Recognition of a bacterial transcobalamin-like domain by a helical minibinder

A tyrosine on one of the strands of this bacterial transcobalamin-like C-terminal domain offers a binder both an aromatic face and a hydroxyl group. Around it lie further tyrosines, a loop bearing neighbouring phenylalanines, and a helical stretch of mixed polar and nonpolar character. All structures and binding outcomes here are predicted computationally, not measured.

Target: MDLVTVQITGGPSTSVAWTQGMNVQQAMELAYVAINNSQQFTYALQYYGSYGYLVMMINETYDSFFSSSAPYWYWELLVNGQPSSLGIDSEILNPGDEVTFQFSQYSANLHSKSSLQVKFDNQLKRD

Starting binder, 64 residues: SVEEFIKALLEASKTLSDDELNKFGFEFARENPELFEEEVKGGNKVREMIMIIIILLELVKAYR

In silico complex, binder last:
Amino acid sequence: MDLVTVQITGGPSTSVAWTQGMNVQQAMELAYVAINNSQQFTYALQYYGSYGYLVMMINETYDSFFSSSAPYWYWELLVNGQPSSLGIDSEILNPGDEVTFQFSQYSANLHSKSSLQVKFDNQLKRD
Amino acid sequence: SVEEFIKALLEASKTLSDDELNKFGFEFARENPELFEEEVKGGNKVREMIMIIIILLELVKAYR
């Protein structure tokens, strides 16, 4: 039987049945059902339409995006120890894959920060 | 557009606390995701949108 592993850094780890075309979100749902214990594993998603789902909470630890100040912390998706470039609803899994959620400090891309600073400054001129 | 989002944040910042402004920014973005179409191009689109929101919220808070 082909398996994938869903693990939370500092928390539970469980293996679930792999099926062709399975994504990370589906693996999370199977892990929740298999563990069948909300004190060991629960999670919450926030939907942003065509942009997909944000994992906003795992095991009562919420991302800090609603905090009034940096640094910001969030649930980072890793597949086989590498940061994923895809969201949970787009990352397709292979048999034996290890999915890890890690509570990581968020860092903004420097180019994006500079570009947004220019747009912000321009908007201030109009105001 | 991102410019429209900035304008909304600046206006809201006149009356909202830092915490209220963060909530406003995320709620406004969730209700108006099309504002970020020119900026969000990668594979993890929600993460890119969150990055934009956070950066702009911090700029607004620093300005006032």

That tyrosine is the target's Tyr51, met by the binder's third helix and the loop after it. The binder's fourth helix runs across the site, its second faces target Phe65 and Phe66, and its first lies against target Phe120. Every replacement is made in the binder, and each variant is built on and compared with the current lead, initially the starting design.

Asn22Met replaces a residue that hydrogen-bonds to the backbone of target Phe65 and Ser67 and rests on Phe66. The variant ranks higher and becomes the current lead. Methionine gives up those bonds but touches both Phe66 and Tyr72, suggesting that a flexible nonpolar chain suits this aromatic patch better than an amide.

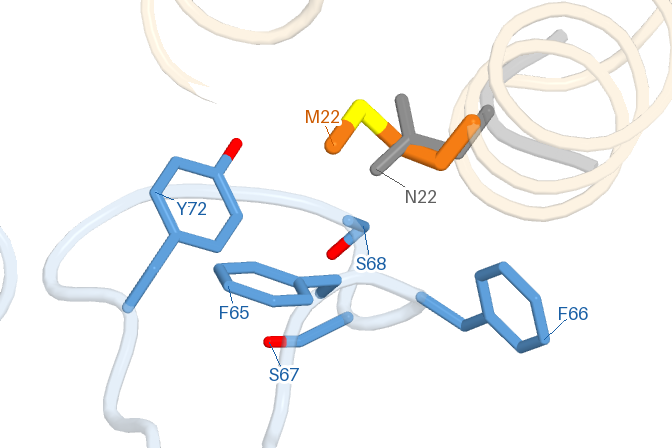
Asn22Met near target Phe65, Phe66, Ser67 and Tyr72, with the old side chain gray, the new one orange and target residues blue. The close-ups each come from a single predicted structure, whose polar contacts are dashed; the discussion ignores those that don't recur across predictions.

Arg30Phe/Ile55Phe alters an arginine lying on target Gln46 and Tyr48 and an isoleucine set among Ala108, Ser112, Lys113 and Leu116. The predicted loss is large. Phe30 keeps only Tyr48, and Phe55 only Lys113 and Leu116. Rigid rings may fit these places poorly, though the two effects cannot be separated.

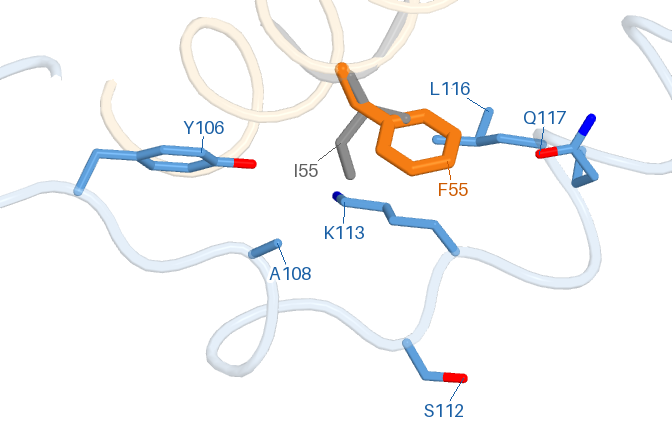
Ile55Phe beside target Ala108, Ser112, Lys113 and Leu116.

In Arg47Leu/Met51Val, the original arginine bonds to target Tyr74 and Ser85 and forms a salt bridge with Glu76, while the methionine touches Tyr106, Ala108 and Ser112. The modelled interaction gets weaker. Leucine merely leans on Tyr74, and valine reaches only Tyr106. Lost charge pairing, shorter reach or both could be responsible.

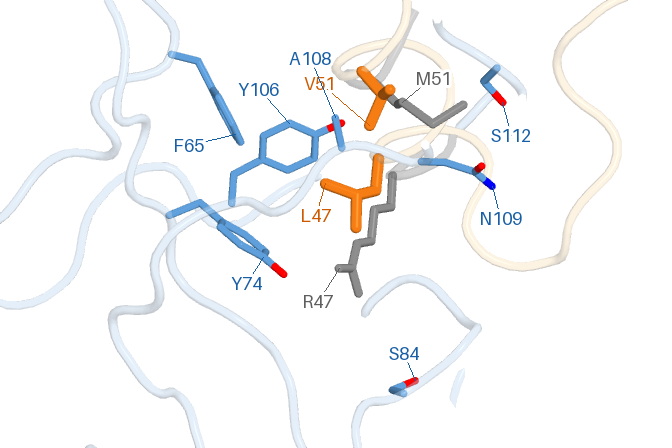
Arg47Leu/Met51Val with target Tyr74, Tyr106, Ala108 and Ser112.

Glu3Tyr/Phe26Ile changes a salt-bridge partner of target Lys119 and a ring touching Tyr48, Phe65 and Phe66. The calculation disfavors it. Tyr3 spreads over Lys119, Gln123 and Arg126, but Ile26 retains only Phe66. Thinner packing in the aromatic cluster is a plausible cause, as is the missing charge.

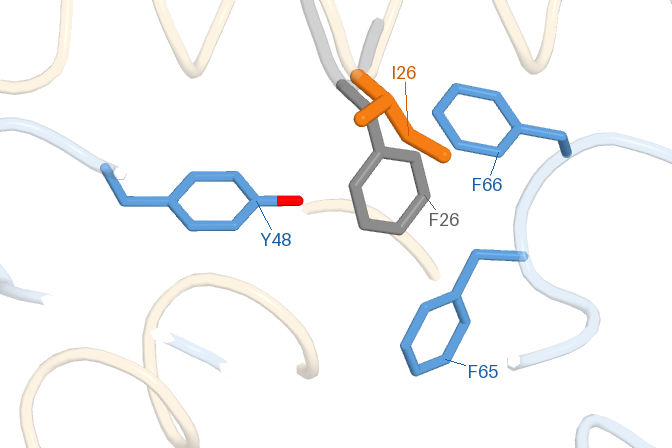
Phe26Ile facing target Tyr48, Phe65 and Phe66.

Val60Ile enlarges a side chain resting on target Phe120. The ranking is essentially unchanged, and valine stays. Isoleucine meets the same ring, so its extra carbon apparently adds little.

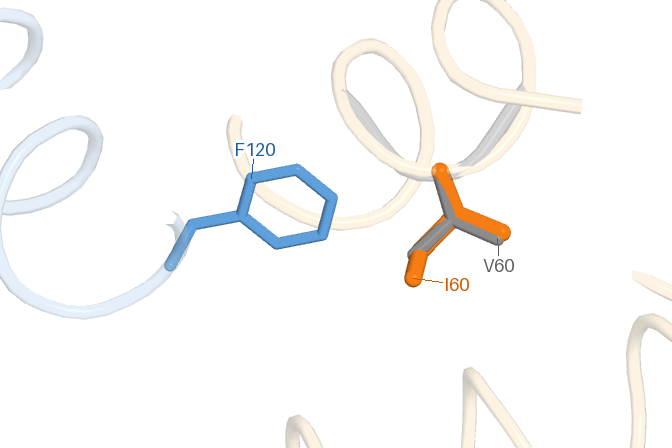
Val60Ile next to target Phe120.

Lys45Gln concerns a loop residue that only grazes target Tyr51, Ser85 and Leu86. There is no clear predicted gain or loss, and the lead stands. Glutamine hydrogen-bonds to Ser85 and touches Leu86, perhaps gaining little over the water it displaces.

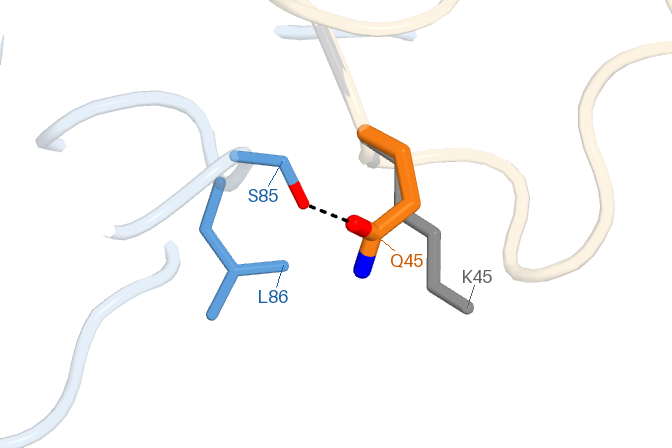
Lys45Gln near target Ser85 and Leu86.

Asn44Thr/Tyr63Val replaces an asparagine that touches target Ser90 and shares a backbone hydrogen bond with Gly87, and a tyrosine covering Phe120 and Leu124. The variant ranks level with the lead and is set aside. Threonine preserves the asparagine's contacts, while valine keeps Phe120 alone, so the Leu124 contact seems dispensable here.

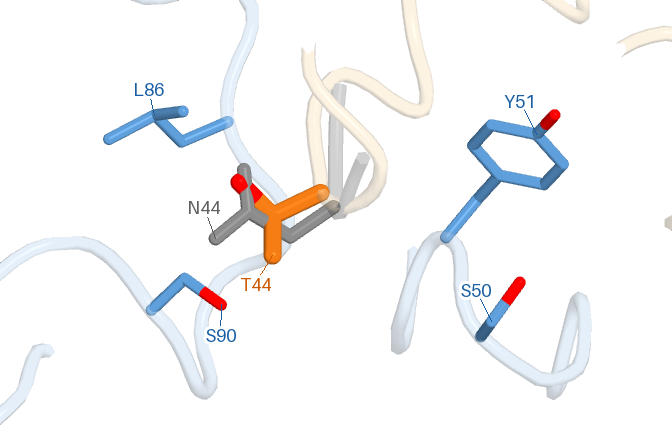
Asn44Thr with target Ser50, Tyr51, Leu86 and Ser90.

Asp19Asn/Glu39Leu removes acids that hydrogen-bond to the backbone of target Ser68 and pair with Lys119, respectively. Predicted binding hardly moves, and neither replacement is kept. Both new residues still touch those partners without the polar bonds, which may be too exposed to contribute much.

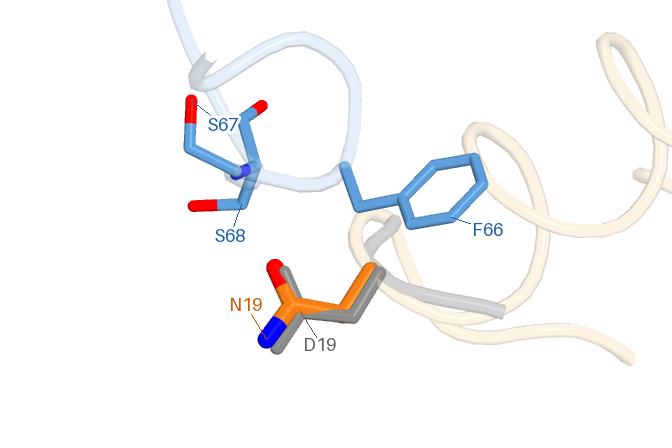
Asp19Asn beside target Phe66, Ser67 and Ser68.

Ser13Ala/Met22Asn changes a serine with no lasting target contact and the methionine lying on target Phe66 and Tyr72. This variant is predicted to bind more weakly. Ala13 also stays clear of the target, and Asn22 touches only Phe66. Since this reverses the earlier gain, position 22 is the likelier cause.

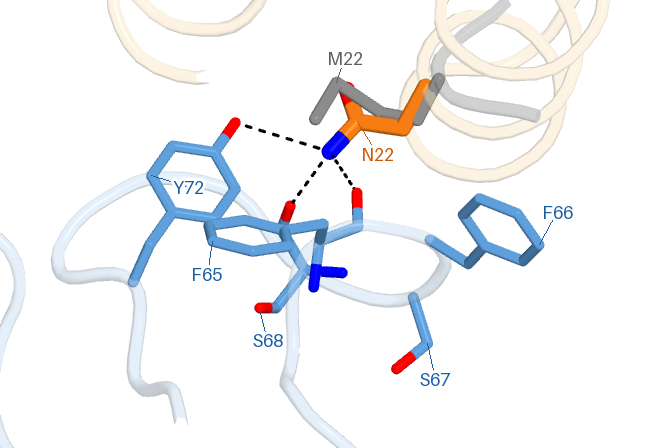
Met22Asn near target Phe65, Phe66 and Tyr72.

Asn44Pro/Val46Met alters the asparagine beside target Gly87 and Ser90 and a valine touching Tyr48, Tyr51 and Leu54. The calculation favors the pair, which becomes the current lead. Proline settles against Ser50 and Tyr51. Methionine keeps the valine's partners and its backbone bond to Ser85, and extends to Gly52, Tyr53 and Gly87. Fuller packing around Tyr51 or a stiffer binder loop could explain the gain, but neither replacement is tested alone.

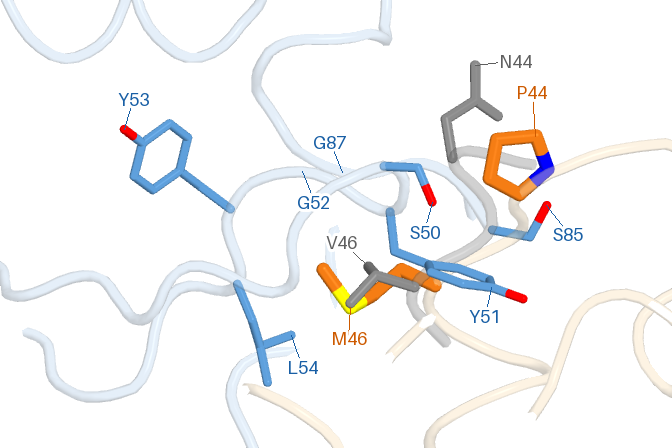
Asn44Pro/Val46Met among target Ser50, Tyr51, Gly52, Tyr53, Leu54 and Gly87.

Leu56Ile moves the branch point of a side chain in contact with target Leu116. The modelled interaction is about as strong as before, and leucine is retained. Isoleucine scarcely reaches Leu116, implying that this contact matters little by itself.

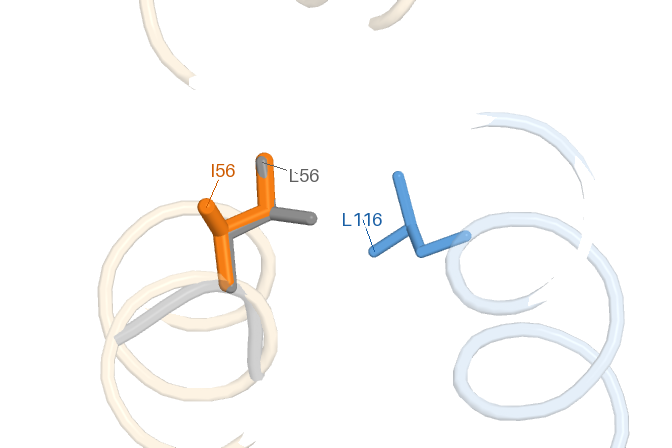
Leu56Ile next to target Leu116.

Met49Tyr puts a ring in place of a chain lying against target Tyr48 and Tyr51. The variant ranks lower. Tyrosine touches the same residues, so its own contacts do not explain the result. Binder Pro33 and Pro44 lose touch with target Tyr48 and Ser50, respectively, hinting that the ring disturbs the surrounding fit.

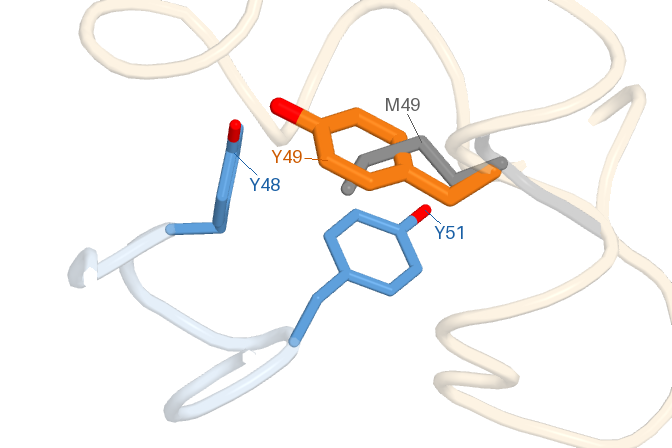
Met49Tyr beside target Tyr48 and Tyr51.

Asp19His/Met51His replaces an aspartate against target Ser68 and a methionine against Tyr106 and Ser112. The calculation shows no preference, so the lead is unchanged. His19 hydrogen-bonds to the backbone of Phe66, and His51 to Tyr106. These bonds may simply offset the packing given up.

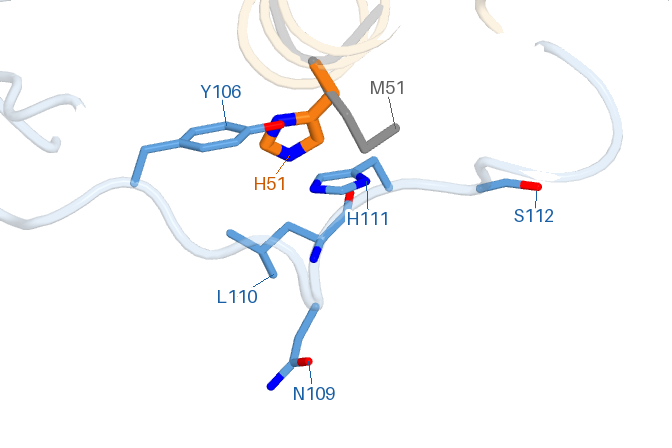
Met51His near target Tyr106, Asn109 and Ser112.

Glu37Asp/Met51Gln shortens a glutamate that just brushes target Tyr51 and changes the same methionine on Tyr106 and Ser112. The result is a predicted gain, and both replacements are carried forward. Asp37 hydrogen-bonds to target Tyr51 through side chain and backbone, while Gln51 bonds to Ser112 and the backbone of Asn109. Well-placed polar groups probably help, although the share of each is unknown.

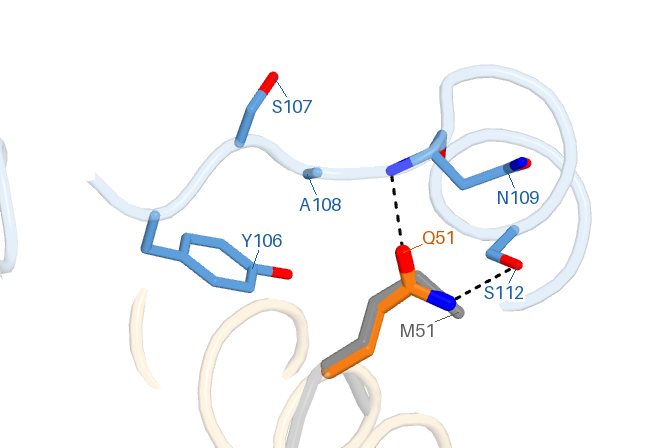
Met51Gln with target Tyr106, Asn109 and Ser112.

Glu58Arg reverses the charge of a residue that lies on target Tyr72 and hydrogen-bonds to it. The variant ranks far lower. No reliable bound arrangement emerges, so its contacts cannot be read. Arginine is longer and cannot accept a hydrogen bond as glutamate does, and either difference might upset the fit.

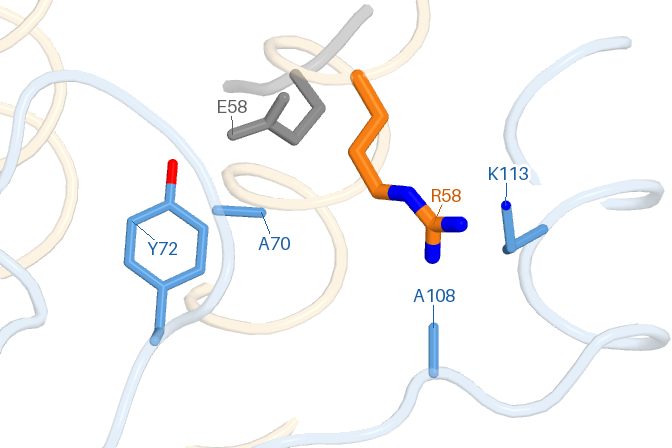
Glu58Arg, laid onto the earlier design's pose, near target Ala70, Tyr72 and Lys113.

Ile52Tyr enlarges another neighbour of target Leu116. The predicted effect is neutral, and isoleucine remains. Tyrosine adds a contact with Ser112, so there appears to be room for a ring but little reward for one.

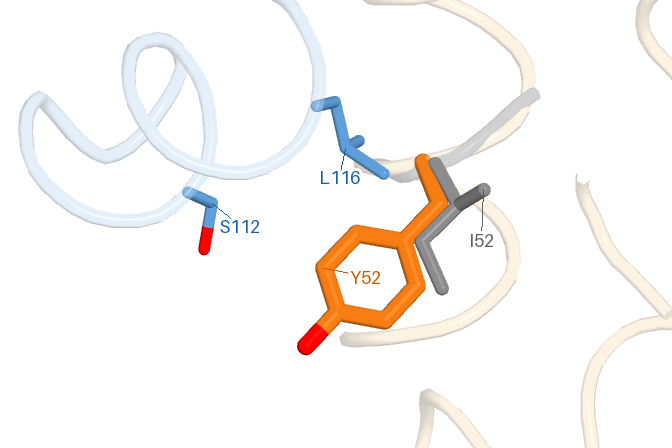
Ile52Tyr beside target Ser112 and Leu116.

Asp18Phe/Lys23Pro changes second-helix residues touching target Ser68 and Phe66, respectively. It is strongly disfavored by the calculation, which cannot place the binder with confidence. Proline lacks the amide hydrogen needed within a helix and may distort this one, though the bulky phenylalanine could also contribute.

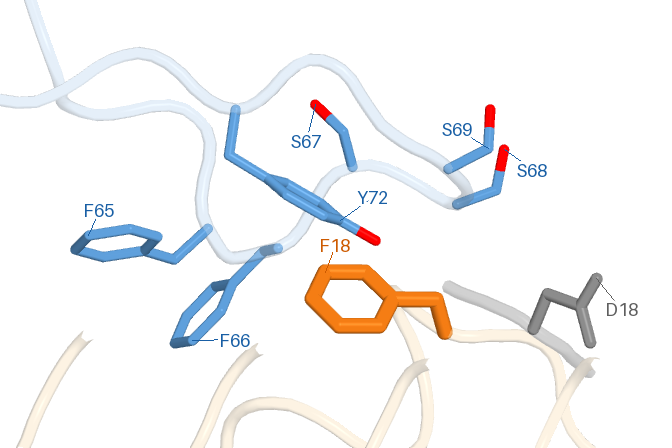
Asp18Phe, laid onto the earlier design's pose, near target Phe66, Ser67, Ser68 and Ser69.

Met22Asp/Asp37Glu replaces the methionine on target Phe66 and Tyr72 and the aspartate bonded to Tyr51. The modelled interaction weakens, and the lead is kept. Asp22 hydrogen-bonds to Tyr72 but leaves Phe66, and Glu37 again hardly meets Tyr51. Both changes undo contacts that accompanied earlier gains, so either may account for the loss.

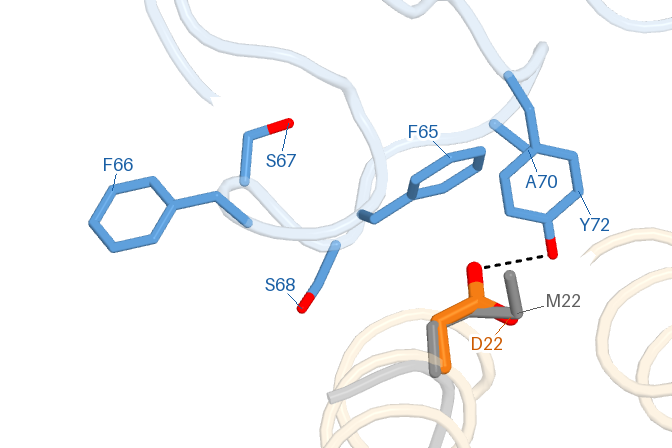
Met22Asp near target Phe65, Phe66 and Tyr72.

The best design overall carries Asn22Met/Glu37Asp/Asn44Pro/Val46Met/Met51Gln. It ranks far above the start, and its interface is predicted with confidence.

Final binder: SVEEFIKALLEASKTLSDDELMKFGFEFARENPELFDEEVKGGPKMREMIQIIIILLELVKAYR

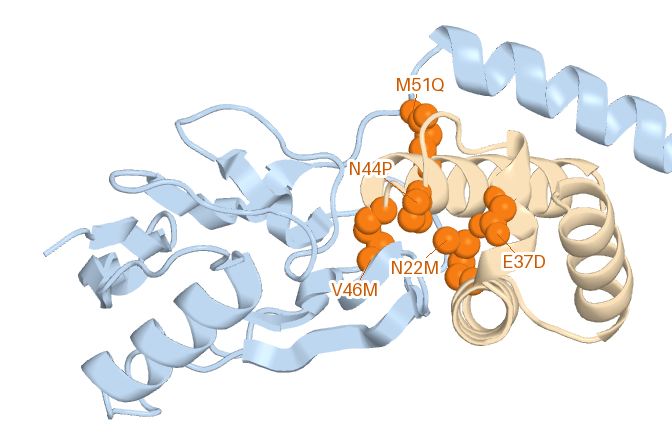
The final complex, with the target pale blue, the binder pale orange and the side chains that differ from the start shown as orange spheres.

The predictions favor flexible nonpolar side chains against this target's aromatic clusters. The clearest case is binder Met22 on target Phe66 and Tyr72, supported by Phe26 on Phe65 and Phe66. Around target Tyr48 and Tyr51 they favor methionine over tyrosine at binder position 49, and the combination of Pro44 and Met46. Binder Ile6, Leu10, Ile50, Ile54 and Leu59 supply further nonpolar packing in the model, but are untested.

Polar groups are favored at particular places: binder Glu58 at target Tyr72 and, on evidence from paired replacements, Asp37 at Tyr51, Gln51 at Asn109 and Ser112, and Arg47 at Glu76. Binder positions 19, 39, 45, 52, 56, 60 and 63 appear tolerant of the changes tried. The calculations argue against arginine at 58, small polar residues at 22, and the combinations that put rings at 30 and 55 or phenylalanine at 18 with proline at 23. An added hydrogen bond or a larger side chain does not by itself bring a predicted gain.